# Designing an antibody Fv against Spi-C

Target, from the transcription factor Spi-C of Percomorphaceae: GRRLRLFHFLFEMLQDPSMAHCLSWAPAPPGVFSFSSRNKDQVAALWGQRKGNKRPMTYQKMSRALRNYARSGHIFKVKKKLTYQFSRDTLTSLQKGHG

Starting Fv, with heavy and light chains each numbered sequentially: VH: EVQLVQSGAEVKKPGASVKVSCKASGYTLTDDVIHWVRQAPGQGLEWIGYIDPFTRSTTYRRKFQGRVTMTADTSTSTVYMELSSLRSEDTAVYYCARVVDDSGDEEKVYWGQGTLVTVSS VL: DVQVTQSPSSLSASVGDRVTITCRSSQSLLYSDGDNFLSWYLHKPGKAPQLLIYEASKRASGVPDRFSGSGSGTDFTLTISSLQPEDFATYYCQQSLTQTQTFGQGTKVEIK

Modelled complex:
Amino acid sequence: GRRLRLFHFLFEMLQDPSMAHCLSWAPAPPGVFSFSSRNKDQVAALWGQRKGNKRPMTYQKMSRALRNYARSGHIFKVKKKLTYQFSRDTLTSLQKGHG
Amino acid sequence: EVQLVQSGAEVKKPGASVKVSCKASGYTLTDDVIHWVRQAPGQGLEWIGYIDPFTRSTTYRRKFQGRVTMTADTSTSTVYMELSSLRSEDTAVYYCARVVDDSGDEEKVYWGQGTLVTVSS
Amino acid sequence: DVQVTQSPSSLSASVGDRVTITCRSSQSLLYSDGDNFLSWYLHKPGKAPQLLIYEASKRASGVPDRFSGSGSGTDFTLTISSLQPEDFATYYCQQSLTQTQTFGQGTKVEIK
Repeated sequence: GRRLRLFHFLFEMLQDPSMAHCLSWAPAPPGVFSFSSRNKDQVAALWGQRKGNKRPMTYQKMSRALRNYARSGHIFKVKKKLTYQFSRDTLTSLQKGHG
Repeated sequence: EVQLVQSGAEVKKPGASVKVSCKASGYTLTDDVIHWVRQAPGQGLEWIGYIDPFTRSTTYRRKFQGRVTMTADTSTSTVYMELSSLRSEDTAVYYCARVVDDSGDEEKVYWGQGTLVTVSS
Repeated sequence: DVQVTQSPSSLSASVGDRVTITCRSSQSLLYSDGDNFLSWYLHKPGKAPQLLIYEASKRASGVPDRFSGSGSGTDFTLTISSLQPEDFATYYCQQSLTQTQTFGQGTKVEIK
């Protein structure tokens, strides 16, 4: 089976209204999203569970994976607390997969 | 088992182009980024660039910009690196590498076996 | 581009020796979460490079514990506590903070 990637998982969560208390899109510019400071570890825990981890994933570990996307250009850190942005190419590819 | 198998050695004349392939097995090609690194005789490792087979996005080191093109063919699970306008200093062993670093856990790198490209008149 | 520079360029050592290699970066590789975007690789002629250390100090899977990494910001060290015959190779540091990645020039470790 296909390995689920973190940026796919985050996009799925951002499309799910029931997850709005954990992370949400910013109004502008396109692809900008933020984690809730209160609920960010819940997102990480769900990611760890999706990967099949036996121990809970933490936001700190998940955020290290997020910063590694700067190397591949998938997601960039924005100058605002807990805020990131999908690259245009990544967002476009994810939106095609949902179309 | 994850494997990256590269095409065989090539001998080219200056000014020609070379296209090196890297066939992935044991995982789905679009799951991870593929980097290209080379080593010329008597020289160190040199990063060339990467391709993300999912988005088809590429990033190249500035010195290779305009001479290198990386592509992916998901139907054959293969990435390619093409280097044009070859010079003698492009003689090197070229490696592809799969980098897995977006899980939050251990970082892993899987390498191809290398492809010797010789540029001589 | 971020430059990384290794020292020494080469060294001679005997089996059992402690070996120390340093890497200096032209800018800080420290990310806000406390981790550094610095890796160490081992490379032998005719073989693919091998990841030894990532995030400055984390040992990659299968790498013997005689290999350790330390340092933060701009200054990093790879230490081999007791050199073994299979450790004679060229070692590279690599920065991966930016999309454009950079290897150091290498340190060749030779038998004395």

All complexes here are computed models, and all outcomes are predictions rather than measurements.

## Light CDR1 and the heavy-chain loops

Trial 1 combines light Y31→M and L97→A, which are predicted to be very harmful to binding. Light Y31 rests against target R67, whereas light L97 has no steady partner. Losing the aromatic ring is a plausible cause, but the mutations come together and the mutant cannot be placed reliably. The starting Fv remains the working design.

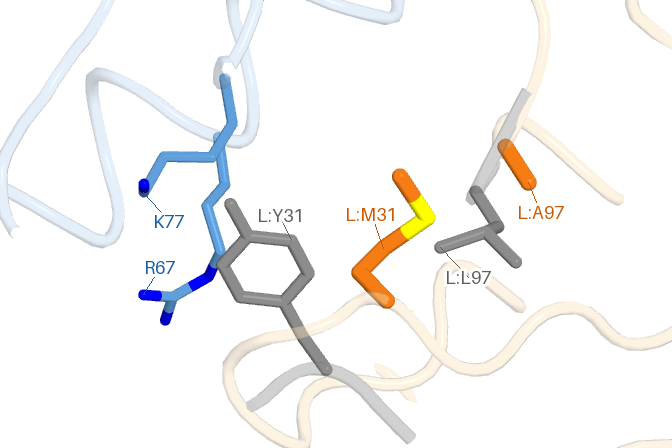
Light Y31→M and L97→A near target R67 and K77, with old side chains gray, new ones orange and target residues blue. Only one of the repeated predictions is pictured each time, with dashes for its possible hydrogen bonds; a bond that most other predictions lack is treated as absent in the text.

Trial 2, heavy D52→Q with R98→Q, signals a possible large loss of predicted affinity and is discarded. Heavy D52 forms a salt bridge with target R5 and a hydrogen bond with target H74, while heavy R98 lies near the like-charged target R3. No dependable pose emerges, but losing the acid may outweigh any relief from repulsion.

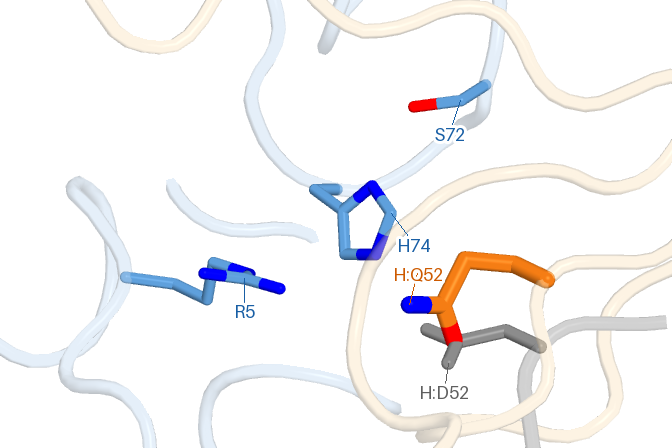
Heavy D52→Q near target R5, S72 and H74.

In trial 3, the light G34→K change helps modelled binding and enters the working design. Glycine makes no steady contact, but lysine lies against target R67. Both partners are positive, so packing is a likelier benefit than charge. Other contacts also rearrange, including a new salt bridge from heavy D105 to target K61.

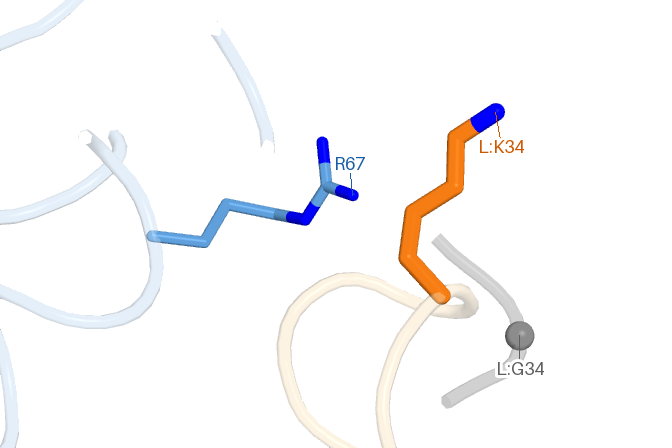
Light G34→K beside target R67, with the old binder overlaid on the new pose.

For binding to the target, trial 4's heavy D101→Y is predicted to be beneficial, and it is kept. The position gives up a salt bridge to target R71 and a backbone hydrogen bond to target N68, yet still touches both and gains a hydrogen bond to the backbone of target S72. A broad ring with a polar tip apparently suits this surface better than a short acid.

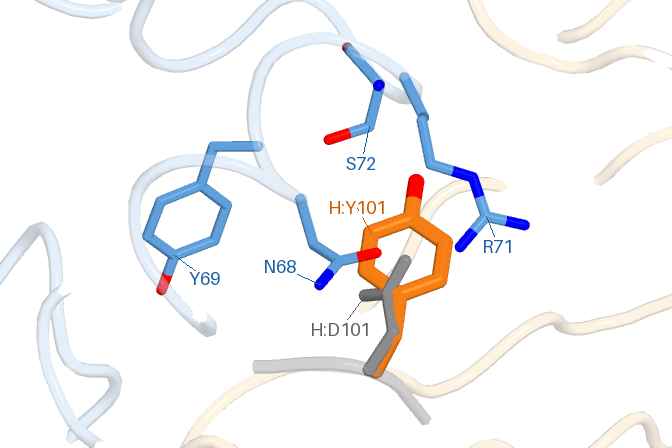
Heavy D101→Y among target N68, Y69, R71 and S72.

Trial 5, heavy D31→T with F54→W, suggests little change in computed affinity and is not adopted. Threonine preserves the backbone hydrogen bond to target R5, and tryptophan covers the same target residues as phenylalanine: F7, H8, S93 and L94. The larger ring finds no new partner.

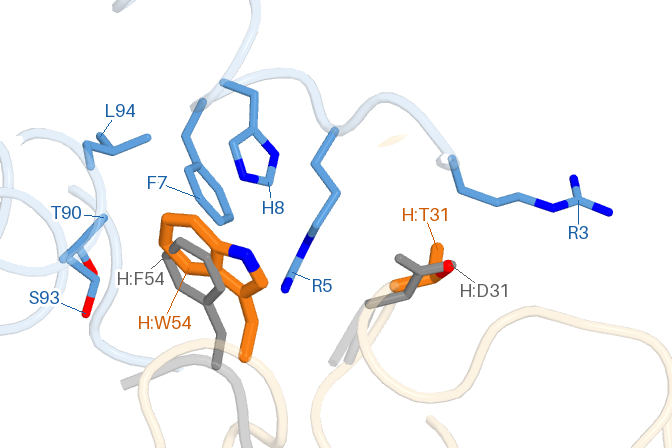
Heavy D31→T and F54→W near target R3, R5, F7, H8, S93 and L94.

## Around target K51 and R71

In trial 6, pairing heavy S103→E with light S96→D hurts predicted binding, so neither is kept. Heavy E103 replaces glancing contacts with a salt bridge to target R5 and a hydrogen bond to target Y69. Light D96 exchanges a hydrogen bond to target R71 for a salt bridge, while heavy D102 stops packing against target Y69. The new ion pairs may not repay the cost of stripping water from their charges.

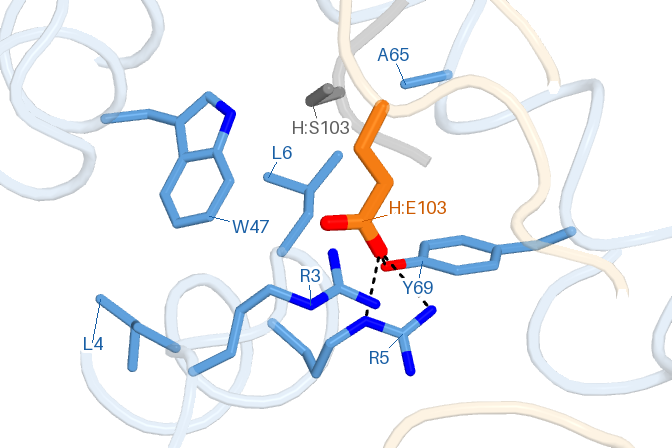
Heavy S103→E near target R5, A65 and Y69.

Trial 7 makes heavy S103→D alone, which is inconsequential for modelled binding, and serine stays. Aspartate sits closer against target K51 and M57 and forms a salt bridge with the lysine. Heavy D102 again loses its packing against target Y69, so that loss alone probably does not explain trial 6.

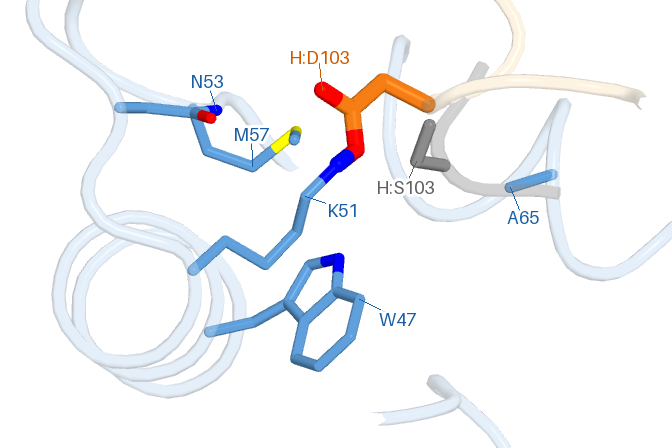
Heavy S103→D near target K51, M57 and A65.

Trial 8, light F37→T, points to little effect on predicted affinity and is set aside. Threonine loses the ring's contacts with target N68 and R71. Heavy Y101 gains contacts with target N68 and S72, which may compensate.

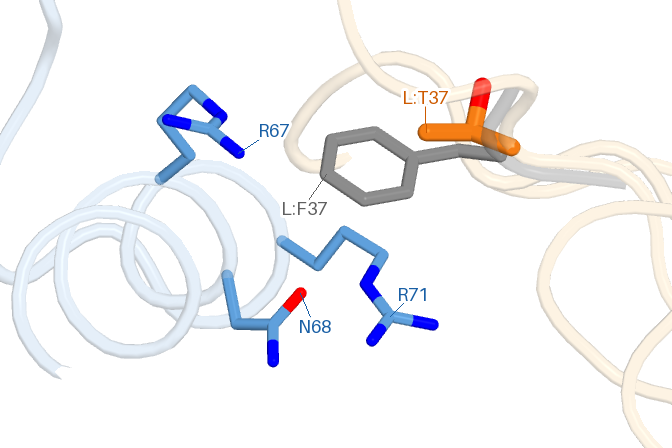
Light F37→T near target R67, N68 and R71.

In trial 9, heavy T55→H with light S96→Y severely hurts computed binding and is rejected. Heavy T55 fits against target D89 and T90, and light S96 hydrogen-bonds to target R71. Either larger side chain could crowd the interface, although the mutant gives no trustworthy pose to confirm this.

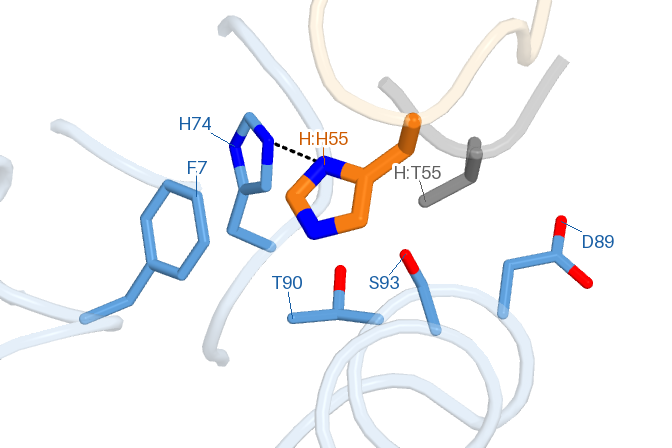
Heavy T55→H near target H74, D89 and T90.

## The rim and heavy CDR3

For binding to the target, trial 10's heavy G26→W is expected to be inconsequential, and glycine stays. Neither residue contacts the target consistently, so the added ring seems to have nothing to engage.

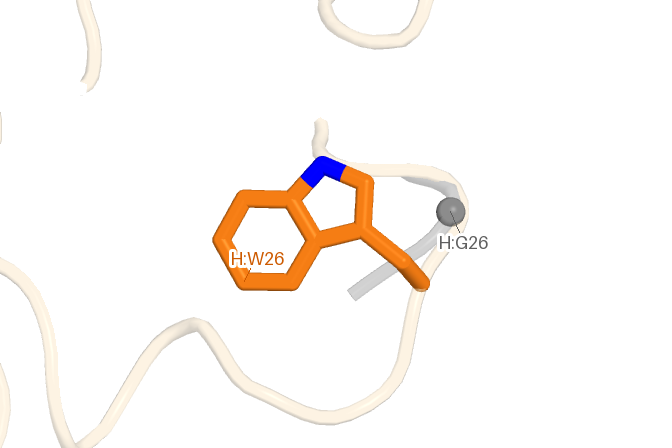
Heavy G26→W, with no target residue close enough to draw.

Trial 11, heavy Y101→D with light K34→E, signals a possible loss of predicted affinity and is dropped. Aspartate recovers the salt bridge to target R71 but forfeits the hydrogen bond to target S72. Glutamate, like lysine, lies against target R67. The result agrees with trial 4's preference for tyrosine and leaves glutamate's own effect unresolved.

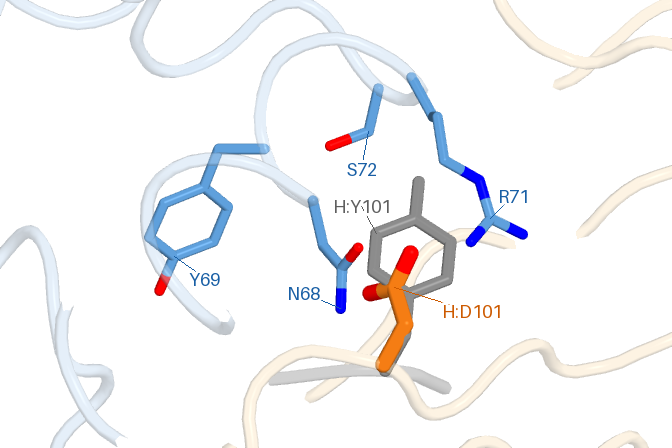
Heavy Y101→D among target N68, Y69, R71 and S72.

In trial 12, light S32→D with L97→Y helps modelled binding, and both join the working design. Serine touches target K77, while aspartate reaches target R67 as well. Neither leucine nor tyrosine at light 97 makes steady contact. An acid between two basic residues is a plausible benefit, but it forms no salt bridge, and neither mutation is tested alone.

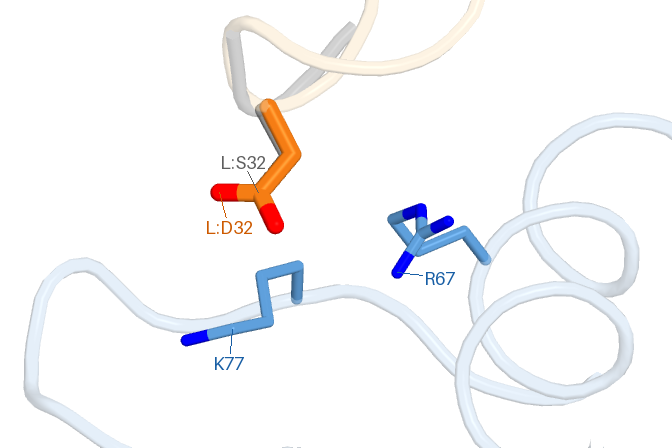
Light S32→D beside target R67 and K77.

Trial 13 combines heavy V100→P and light K58→T, which are predicted to harm binding and are not retained. Threonine removes a positive charge near target R64, and heavy 100 has no steady target contact before or after. The pose shifts, breaking hydrogen bonds from heavy D31 to target R5 and from heavy Y50 to target S72. Proline may reshape heavy CDR3, though its effect is not isolated.

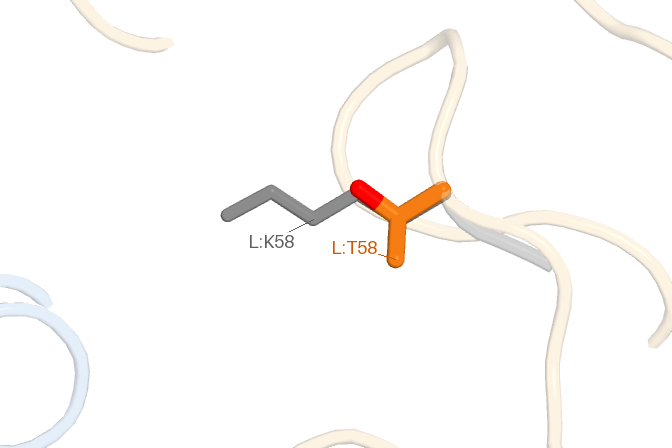
Light K58→T, with the old binder overlaid on the new pose and no target residue close enough to draw.

## Around target R67 and heavy CDR2

Trial 14, light K34→M, suggests essentially unchanged computed affinity, so lysine stays. Methionine keeps the packing against target R67 without the like charge. This supports the inference that side-chain contact matters more here than a positive charge.

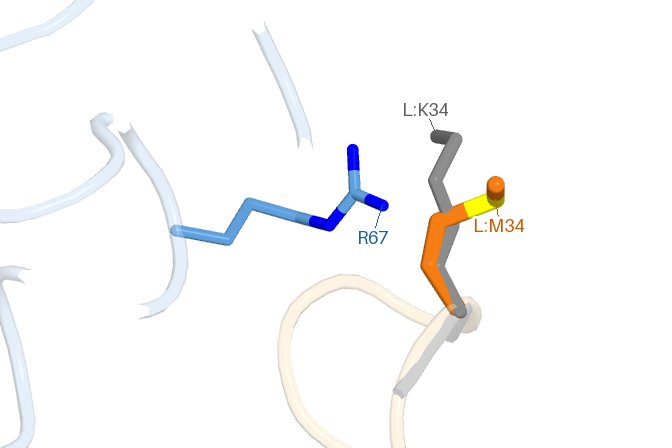
Light K34→M beside target R67.

In trial 15, heavy Y50→F with F54→Y is neutral for predicted binding and is left out. Lacking a hydroxyl, heavy F50 still touches target S72 but cannot hydrogen-bond to its backbone. Heavy Y54 retains target F7, H8 and H98, and trades target S93 and L94 for R5. Rings at both positions appear to preserve enough packing.

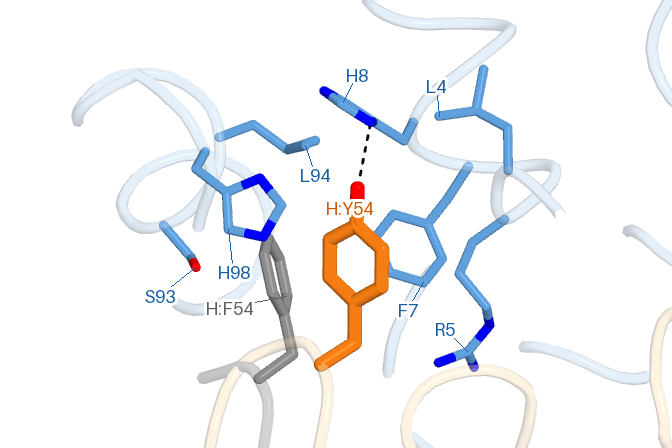
Heavy F54→Y near target R5, F7, H8, S93, L94 and H98.

For binding to the target, trial 16's light D35→E is modelled as inconsequential, and aspartate stays. The longer acid moves its packing from target R67 to R64 but keeps the salt bridge to target R67, which may explain the tolerance.

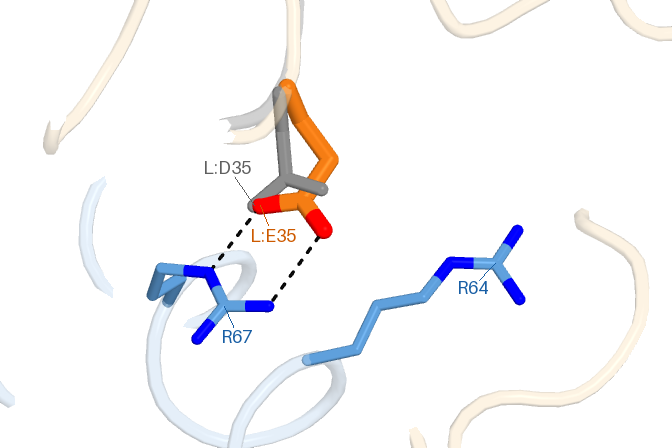
Light D35→E near target R64 and R67.

## The whole interface

The best design carries heavy D101→Y and light S32→D, G34→K and L97→Y, and is predicted to bind far better than the starting Fv.

Final sequence: VH: EVQLVQSGAEVKKPGASVKVSCKASGYTLTDDVIHWVRQAPGQGLEWIGYIDPFTRSTTYRRKFQGRVTMTADTSTSTVYMELSSLRSEDTAVYYCARVVYDSGDEEKVYWGQGTLVTVSS VL: DVQVTQSPSSLSASVGDRVTITCRSSQSLLYDDKDNFLSWYLHKPGKAPQLLIYEASKRASGVPDRFSGSGSGTDFTLTISSLQPEDFATYYCQQSYTQTQTFGQGTKVEIK

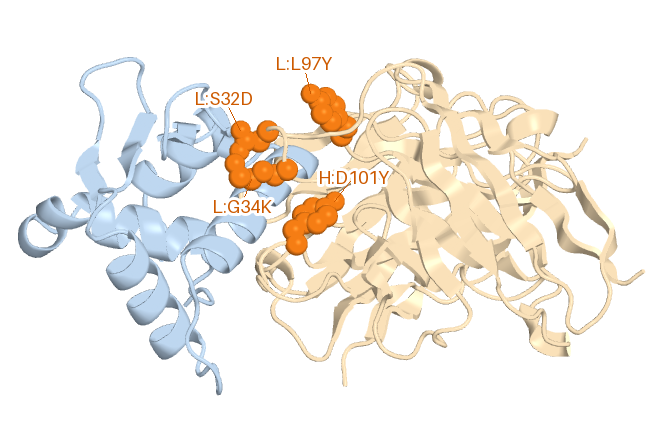
The final complex, with the target pale blue, the binder pale orange and side chains that differ from the start as orange spheres.

Against this basic surface, the predictions favor well-placed acids combined with packing. The best design keeps salt bridges from heavy D102, D105 and E107 to target R5, K61 and R71 respectively, and from light D35 to target R67. The clearest preferences are tyrosine at heavy 101, against target R71 and S72, and a long side chain such as lysine or methionine at light 34, against target R67. Light D32 and Y97 are favored as a pair. Heavy 54 accepts each aromatic ring tried against target F7 and H8, and light 35 accepts either acid.

The predictions also favor retaining the ring at light 31, the acid at heavy 52 and small polar residues at heavy 55 and light 96, and avoiding proline at heavy 100, although each of these lessons rests on paired mutations. They give little support to adding acids merely to make more salt bridges, or bulk where it cannot reach the target.